# Substitutions in a minibinder against a YdhG-like protein

The starting design was an 83-residue minibinder that rested its first two helices and their connecting loop against the target, a YdhG-like domain-containing protein from Pseudomonadota. All structures and outcomes described here were computed, not measured.

Target sequence: MSADKVAILLQDVKEHRADLFPIVARLRDVILAAGPAITEEVKYGGLLFSSGQSFCGVFPYKDHVTLEFSQGASLTDPHGFLSGEGKYRRHIKLETMQDIETSHVADYITAAHAAVNT

Starting design: SLKEVKKELRDIVDWAFVKMIDLGIDSDELRDALAQLYEQALALEDEEKIRKVIELLKEAVKKGKNEEDFVKAFSEAFKVINQ

The predicted pose of the binder on its target:
Amino acid sequence: MSADKVAILLQDVKEHRADLFPIVARLRDVILAAGPAITEEVKYGGLLFSSGQSFCGVFPYKDHVTLEFSQGASLTDPHGFLSGEGKYRRHIKLETMQDIETSHVADYITAAHAAVNT
Amino acid sequence: SLKEVKKELRDIVDWAFVKMIDLGIDSDELRDALAQLYEQALALEDEEKIRKVIELLKEAVKKGKNEEDFVKAFSEAFKVINQ
């Protein structure tokens, strides 16, 4: 079940990336709050979120968490925090809990969710 | 110890993800392969095999320049796992 895989991933993050775990957990909460029909699965070593189609993901790495936007190239970037050179994907790099606020993550998550539900 | 080797495995897997991002390699297949490689290597409980996987990934992180280099490294690592 995908819920079992999510629990396994979160435990792996707790064990190997304890300082990043709060960032992962907070981002997950913000994303799931964006709408009622959001699904979550483990993919590519992180959490991938869909609402009809994938719109963002949370990928814990050694010293940061990457918040990735599946169609990030088509999002408006009002705060200038989107990075990435791919055709579709953009991301925000998060090293601390404070970065969640200072990068305006909630704004980008709301926009990404809205874009796949138009 | 097995615990220490598993920590090293997680570290090099993370570096491999980041290296592919830094190189602009935007391949869902390679991201999935690396994630599966981590899961399968972690499940081995075989310190020697895990060390071999770590060395293959270190080489890819150090010398990899393109998608083909990571395809080769992951393929070799899967062969180690399945010996």

On binder helix 1, R10 formed a salt bridge with target D12, while D11 and D14 paired with target R17. Binder W15 lay against target K62, and binder F17, V18 and I21 gathered around target Y61. Binder D26, in the loop, and D28, on helix 2, both paired with target R89. Helix 2 also covered target Y44, and its R31 formed a salt bridge with target E68. This design was the first baseline.

## 1. Position 26

Changing D to E at position 26 made the design rank far better. The aspartate had formed only a salt bridge with target R89. Glutamate instead lay along the target's G86–R89 loop and hydrogen-bonded to the backbone of K87, Y88 and R89. Its extra methylene probably brought the carboxylate within reach of the backbone amides. This design became the baseline.

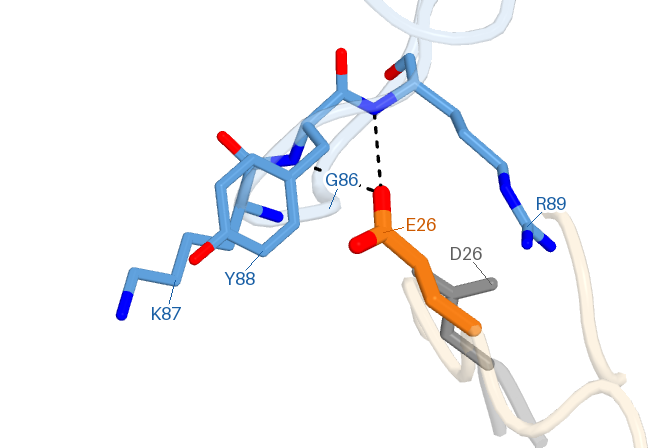
D to E at position 26, with the old side chain gray, the new one orange, and target G86, K87, Y88 and R89 blue. Dashes in these pictures mark polar contacts in a single prediction; only those that persist from model to model count as bonds in the text.

## 2. Position 28

The substitution of D to Q at position 28 was predicted to be very harmful. On helix 2, D28 had hydrogen-bonded to target Y44 and paired with target R89. The variant could not be placed reliably. Glutamine is longer and neutral, so losing the charge beside that arginine was a plausible cause.

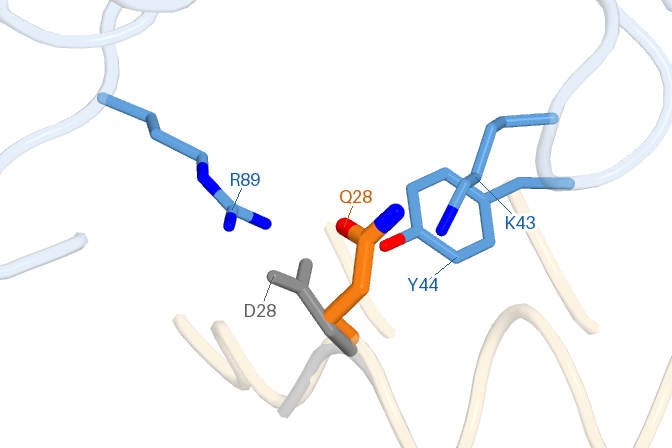
D to Q at position 28, overlaid on the baseline pose near target K43, Y44 and R89.

## 3. Positions 14 and 18

With D to W at position 14 and V to F at position 18, the design was far less likely to bind, by the model. Binder D14 had engaged target R17 and the K62 backbone, while binder V18 touched target Y61 and H64. No dependable pose emerged. The two large rings may have crowded this face of helix 1, besides removing a salt bridge.

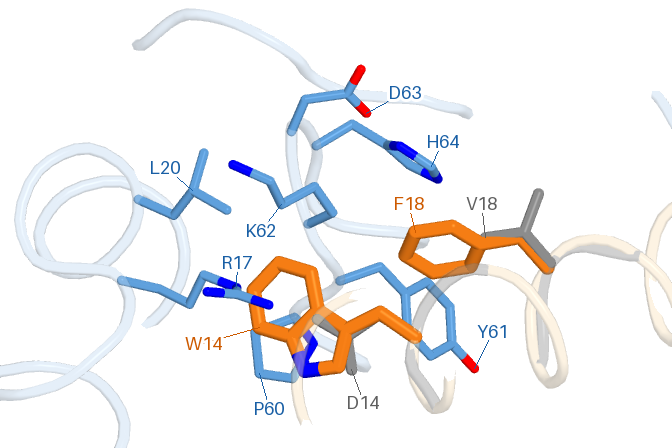
D to W at position 14 and V to F at position 18, overlaid on the baseline pose near target R17, Y61, K62 and H64.

## 4. Position 26

A design carrying E to N at position 26 was far inferior by the score. Its placement was uncertain. Asparagine can form hydrogen bonds, but it is shorter than glutamate and uncharged, and probably could not hold the backbone of target K87–R89 in the same way.

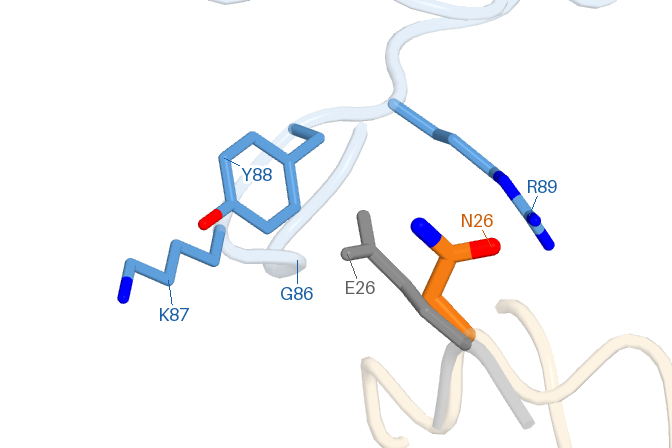
E to N at position 26, overlaid on the baseline pose beside target G86–R89.

## 5. Positions 14 and 17

Combining D to G at position 14 with F to I at position 17 ranked far worse. The binder shifted: G14 lacked the salt bridge to target R17 and only grazed target Y44 and G45, while residue 17 moved from target Y61 to Y44 and F59. Glycine may also have loosened helix 1, although the two substitutions could not be judged separately.

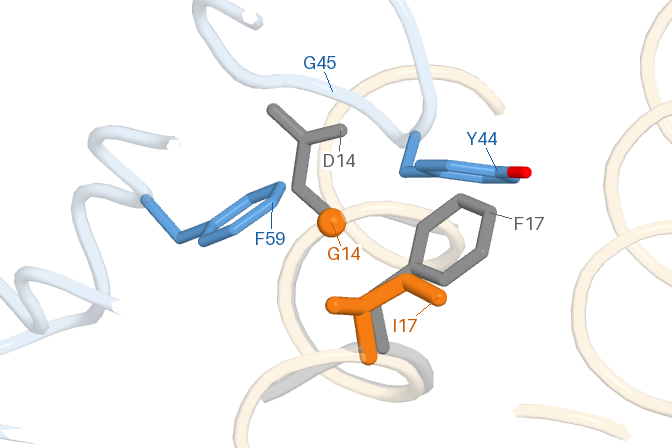
D to G at position 14 and F to I at position 17 near target Y44, G45 and F59, with the baseline overlaid on the new pose.

## 6. Position 26

By the model, E to L at position 26 made the design much less likely to bind. No reliable complex was obtained. Leucine's side chain cannot accept hydrogen bonds, so it presumably left the backbone of the target's K87–R89 segment without a partner.

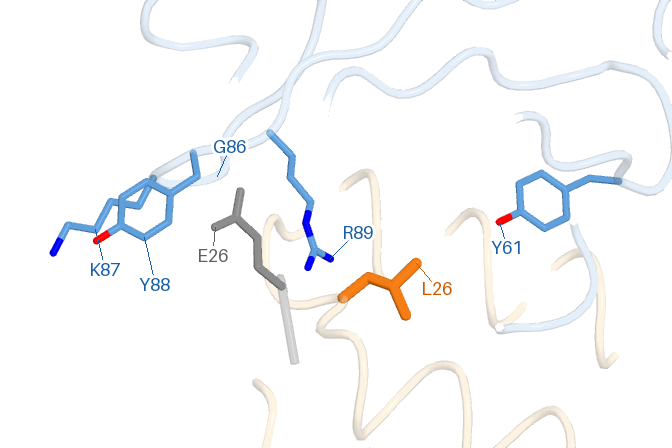
E to L at position 26, overlaid on the baseline pose near target Y61 and G86–R89.

## 7. Positions 26, 31 and 32

Together, E to R at position 26, R to A at position 31 and D to N at position 32 were predicted to be strongly harmful. The pose was unresolved. The substitutions put a positive charge where glutamate had met target R89, removed the partner of target E68, and altered two residues touching target Y44. Any of these could have contributed.

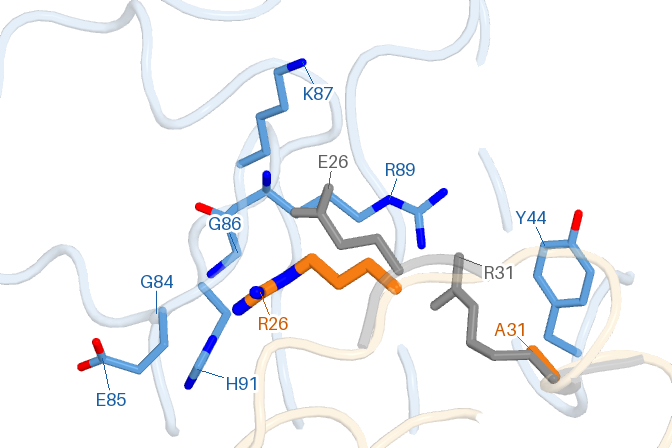
E to R at position 26 and R to A at position 31, overlaid on the baseline pose near target Y44, K87 and R89.

## 8. Positions 10 and 17

The pairing of R to D at position 10 and F to L at position 17 was markedly inferior by the score. The binder adopted a different pose. Its residue 10 exchanged a salt bridge with target D12 for one with target K43, and residue 17 left target Y61 for Y44. The new contacts apparently did not compensate for the original seating of helix 1.

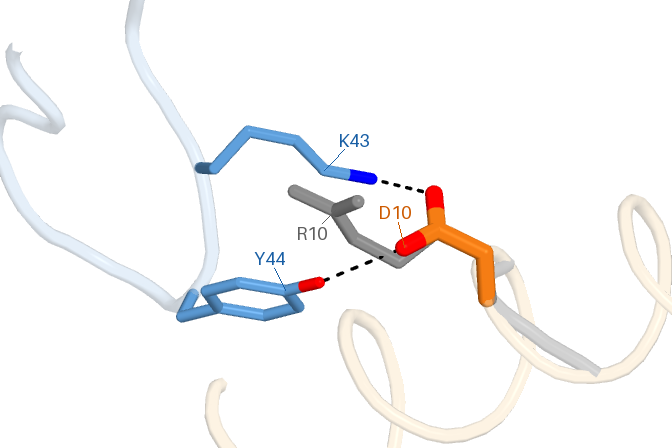
R to D at position 10 near target K43 and Y44, with the baseline overlaid on the new pose.

## 9. Positions 15 and 21

With W to D at position 15 and I to M at position 21, the design ranked far better and became the baseline. The tryptophan had rested on target K62 and D63, whereas aspartate formed a salt bridge with that lysine. Methionine, longer and more flexible than isoleucine, kept contact with target H91 and traded Y61 for T66. Binder R10 also lost its salt bridge to target D12. Charge pairing at position 15 plausibly helped, but neither substitution was tested alone.

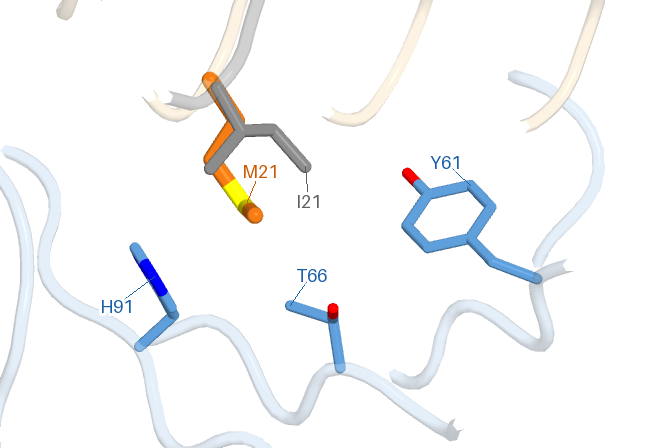
I to M at position 21, with target Y61, T66 and H91.

## 10. Position 31

Reversing a charge, R to E at position 31, was predicted to be highly harmful. The arginine had paired with target E68, despite lying near target R89. Glutamate paired with target K43 instead, and hydrogen bonds were lost between binder D14 and target K62 and between the binder's E26 backbone and target R89. Repulsion from target E68 may have disturbed the wider interface.

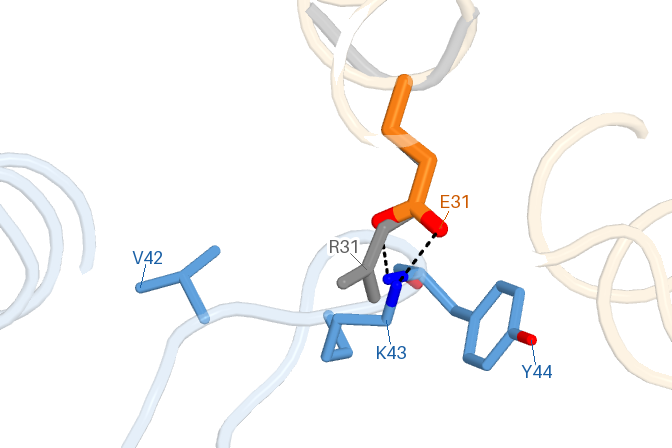
R to E at position 31 near target V42, K43 and Y44, with the baseline overlaid on the new pose.

## 11. Positions 21, 32 and 37

The design with M to I at position 21, D to E at position 32 and L to I at position 37 ranked worse. Binder residue 21 moved from target T66 and H91 to Y61, residue 32 stayed against target Y44, and residue 37 had no persistent target contact in either form. The contacts did not clearly explain the decline, though β-branched isoleucine generally suits a helix less well than leucine.

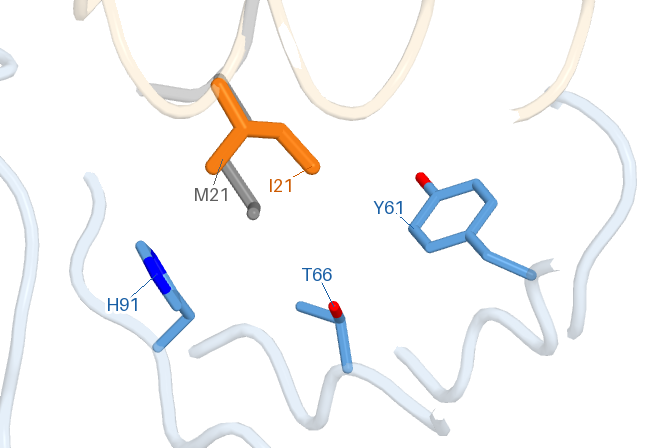
M to I at position 21, with target Y61, T66 and H91.

## 12. Positions 10, 14 and 22

Introducing R to S at position 10, D to W at position 14 and D to T at position 22 left the design far less likely to bind, by the model. It had no trustworthy pose. Binder R10 had lain against target H16 and R17, while binder D22 only brushed target E85. As in designs 3 and 5, removing the aspartate that engaged target R17 and K62 was a likely but unisolated cause.

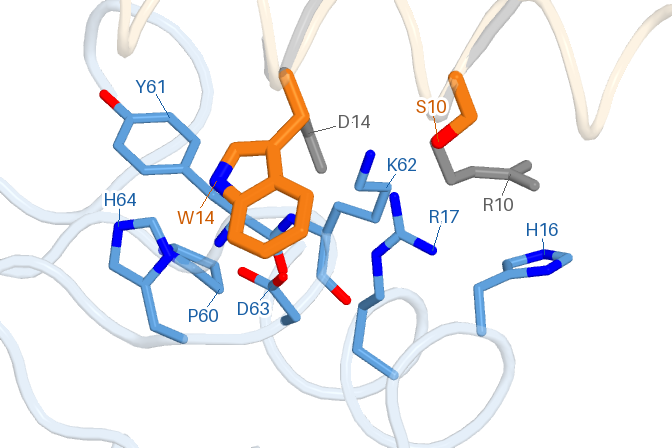
D to W at position 14 and R to S at position 10, overlaid on the baseline pose near target H16, R17, Y61 and K62.

## 13. Positions 26 and 35

By the score, E to T at position 26 with A to W at position 35 was far inferior. Threonine hydrogen-bonded to target R89 but lost glutamate's contacts along the rest of that loop. Tryptophan touched target G45 as well as Y44, yet this added surface seemingly could not offset the lost backbone bonds.

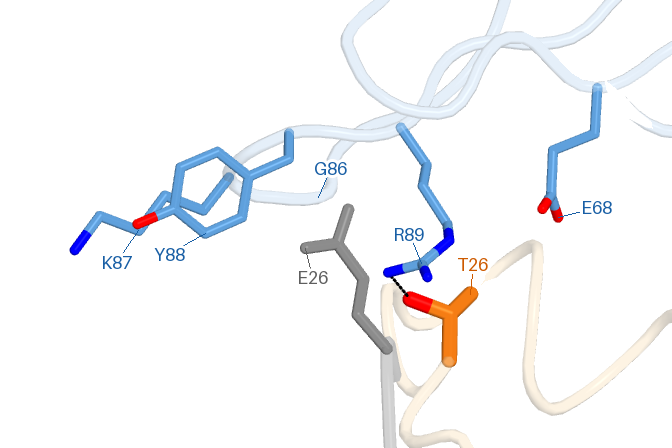
E to T at position 26, with target E68 and G86–R89.

## 14. Positions 21, 32 and 38

The design with M to I at position 21, D to E at position 32 and Y to K at position 38 ranked better and became the baseline. Binder I21 met target Y61, binder E32 remained on target Y44, and residue 38 had no lasting target contact before or after. Elsewhere, binder R10 regained its salt bridge with target D12 and added hydrogen bonds to target H16 and R17.

Design 11 shared the first two substitutions, so the difference lay in gaining binder K38, keeping L37, or both. The effect was presumably indirect.

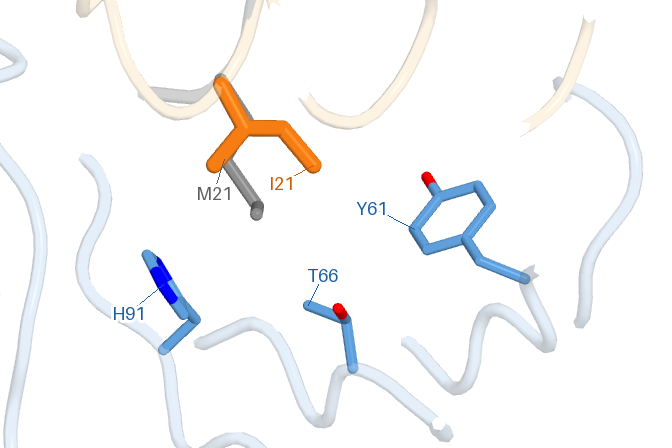
M to I at position 21, beside target Y61, T66 and H91.

## 15. Positions 10, 11 and 26

The combination of R to K at position 10, D to P at position 11 and E to S at position 26 was predicted to be severely harmful. The binder's position could not be established. Proline removed a partner of target R17 and may have distorted helix 1. Serine was probably too short to span target K87–R89, and lysine offered fewer hydrogen-bond donors than arginine to target D12 and H16.

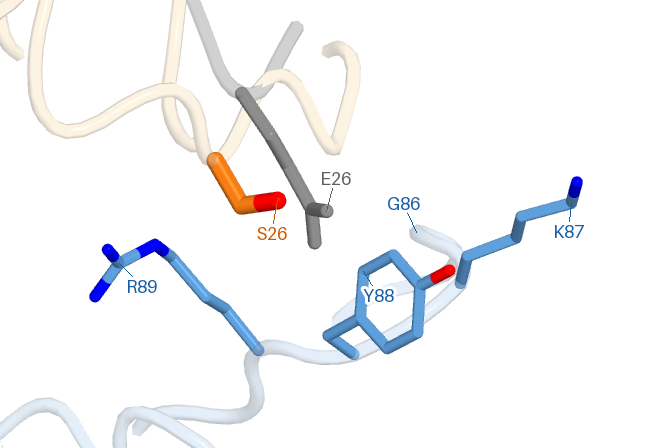
E to S at position 26, with target G86–R89.

## 16. Positions 31 and 32

Changing R to N at position 31 and E to D at position 32 gave a design that ranked much worse. No convincing pose was found. Both original residues had touched target Y44, and the arginine had also paired with target E68. Because earlier baselines carried D32, the loss of arginine seemed the likelier cause.

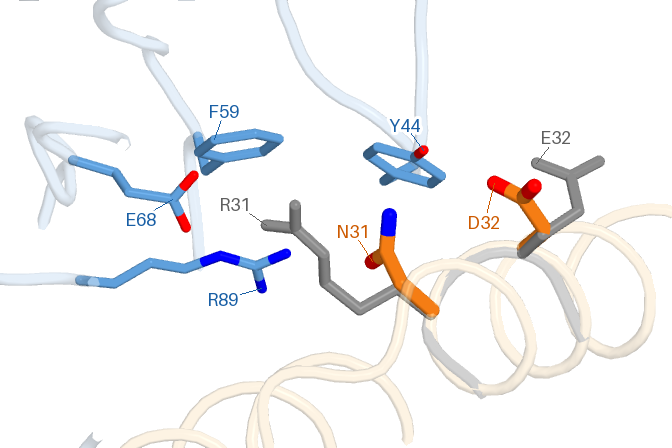
R to N at position 31 and E to D at position 32, overlaid on the baseline pose near target Y44, F59, E68 and R89.

## 17. Position 26

The substitution of E to Y at position 26 was greatly inferior by the score. Tyrosine still touched target G86 and R89 and gained a hydrogen bond to target H91, but the side-chain bonds to the target's K87–R89 backbone disappeared. A phenol appeared to be a poor replacement for the carboxylate.

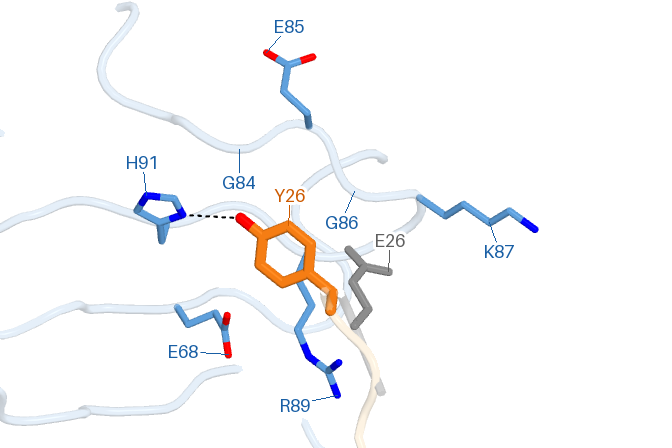
E to Y at position 26, with target G86, K87, R89 and H91.

## The final design and the target's preferences

Design 14 was the best overall and ranked far better than the start. It carried D to E at position 26, W to D at position 15, D to E at position 32 and Y to K at position 38, with position 21 restored to isoleucine. Its interface was predicted with confidence.

Final design: SLKEVKKELRDIVDDAFVKMIDLGIESDELREALAQLKEQALALEDEEKIRKVIELLKEAVKKGKNEEDFVKAFSEAFKVINQ

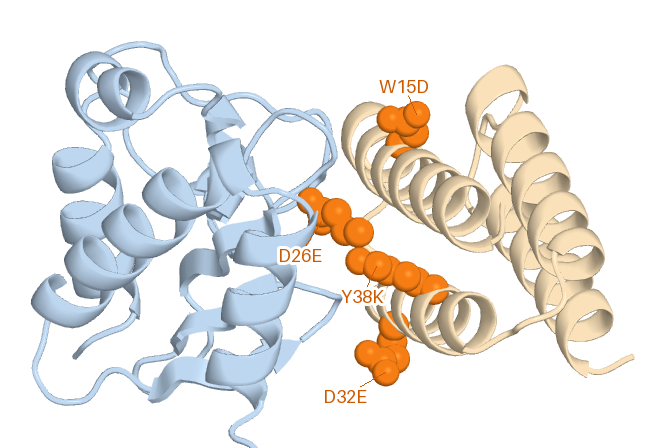
The final complex, with the target pale blue, the binder pale orange, and side chains differing from the start as orange spheres.

The predictions most clearly favored glutamate at binder position 26, where it met the backbone of target K87–R89. On helix 1, they favored acidic residues at 11, 14 and 15 facing target R17 and K62, arginine at 10 near target D12 and H16, and hydrophobic residues at 17, 18 and 21 around target Y61, although this evidence came from contacts and combined substitutions. On helix 2, they favored aspartate at 28 for target R89 and arginine at 31 for target E68, with both joining positions 32 and 35 against target Y44. They argued against shorter, hydrophobic, aromatic or basic residues at 26, against losing the charge at 28 or 31, and, less directly, against glycine, proline or added bulk on the contact face of helix 1.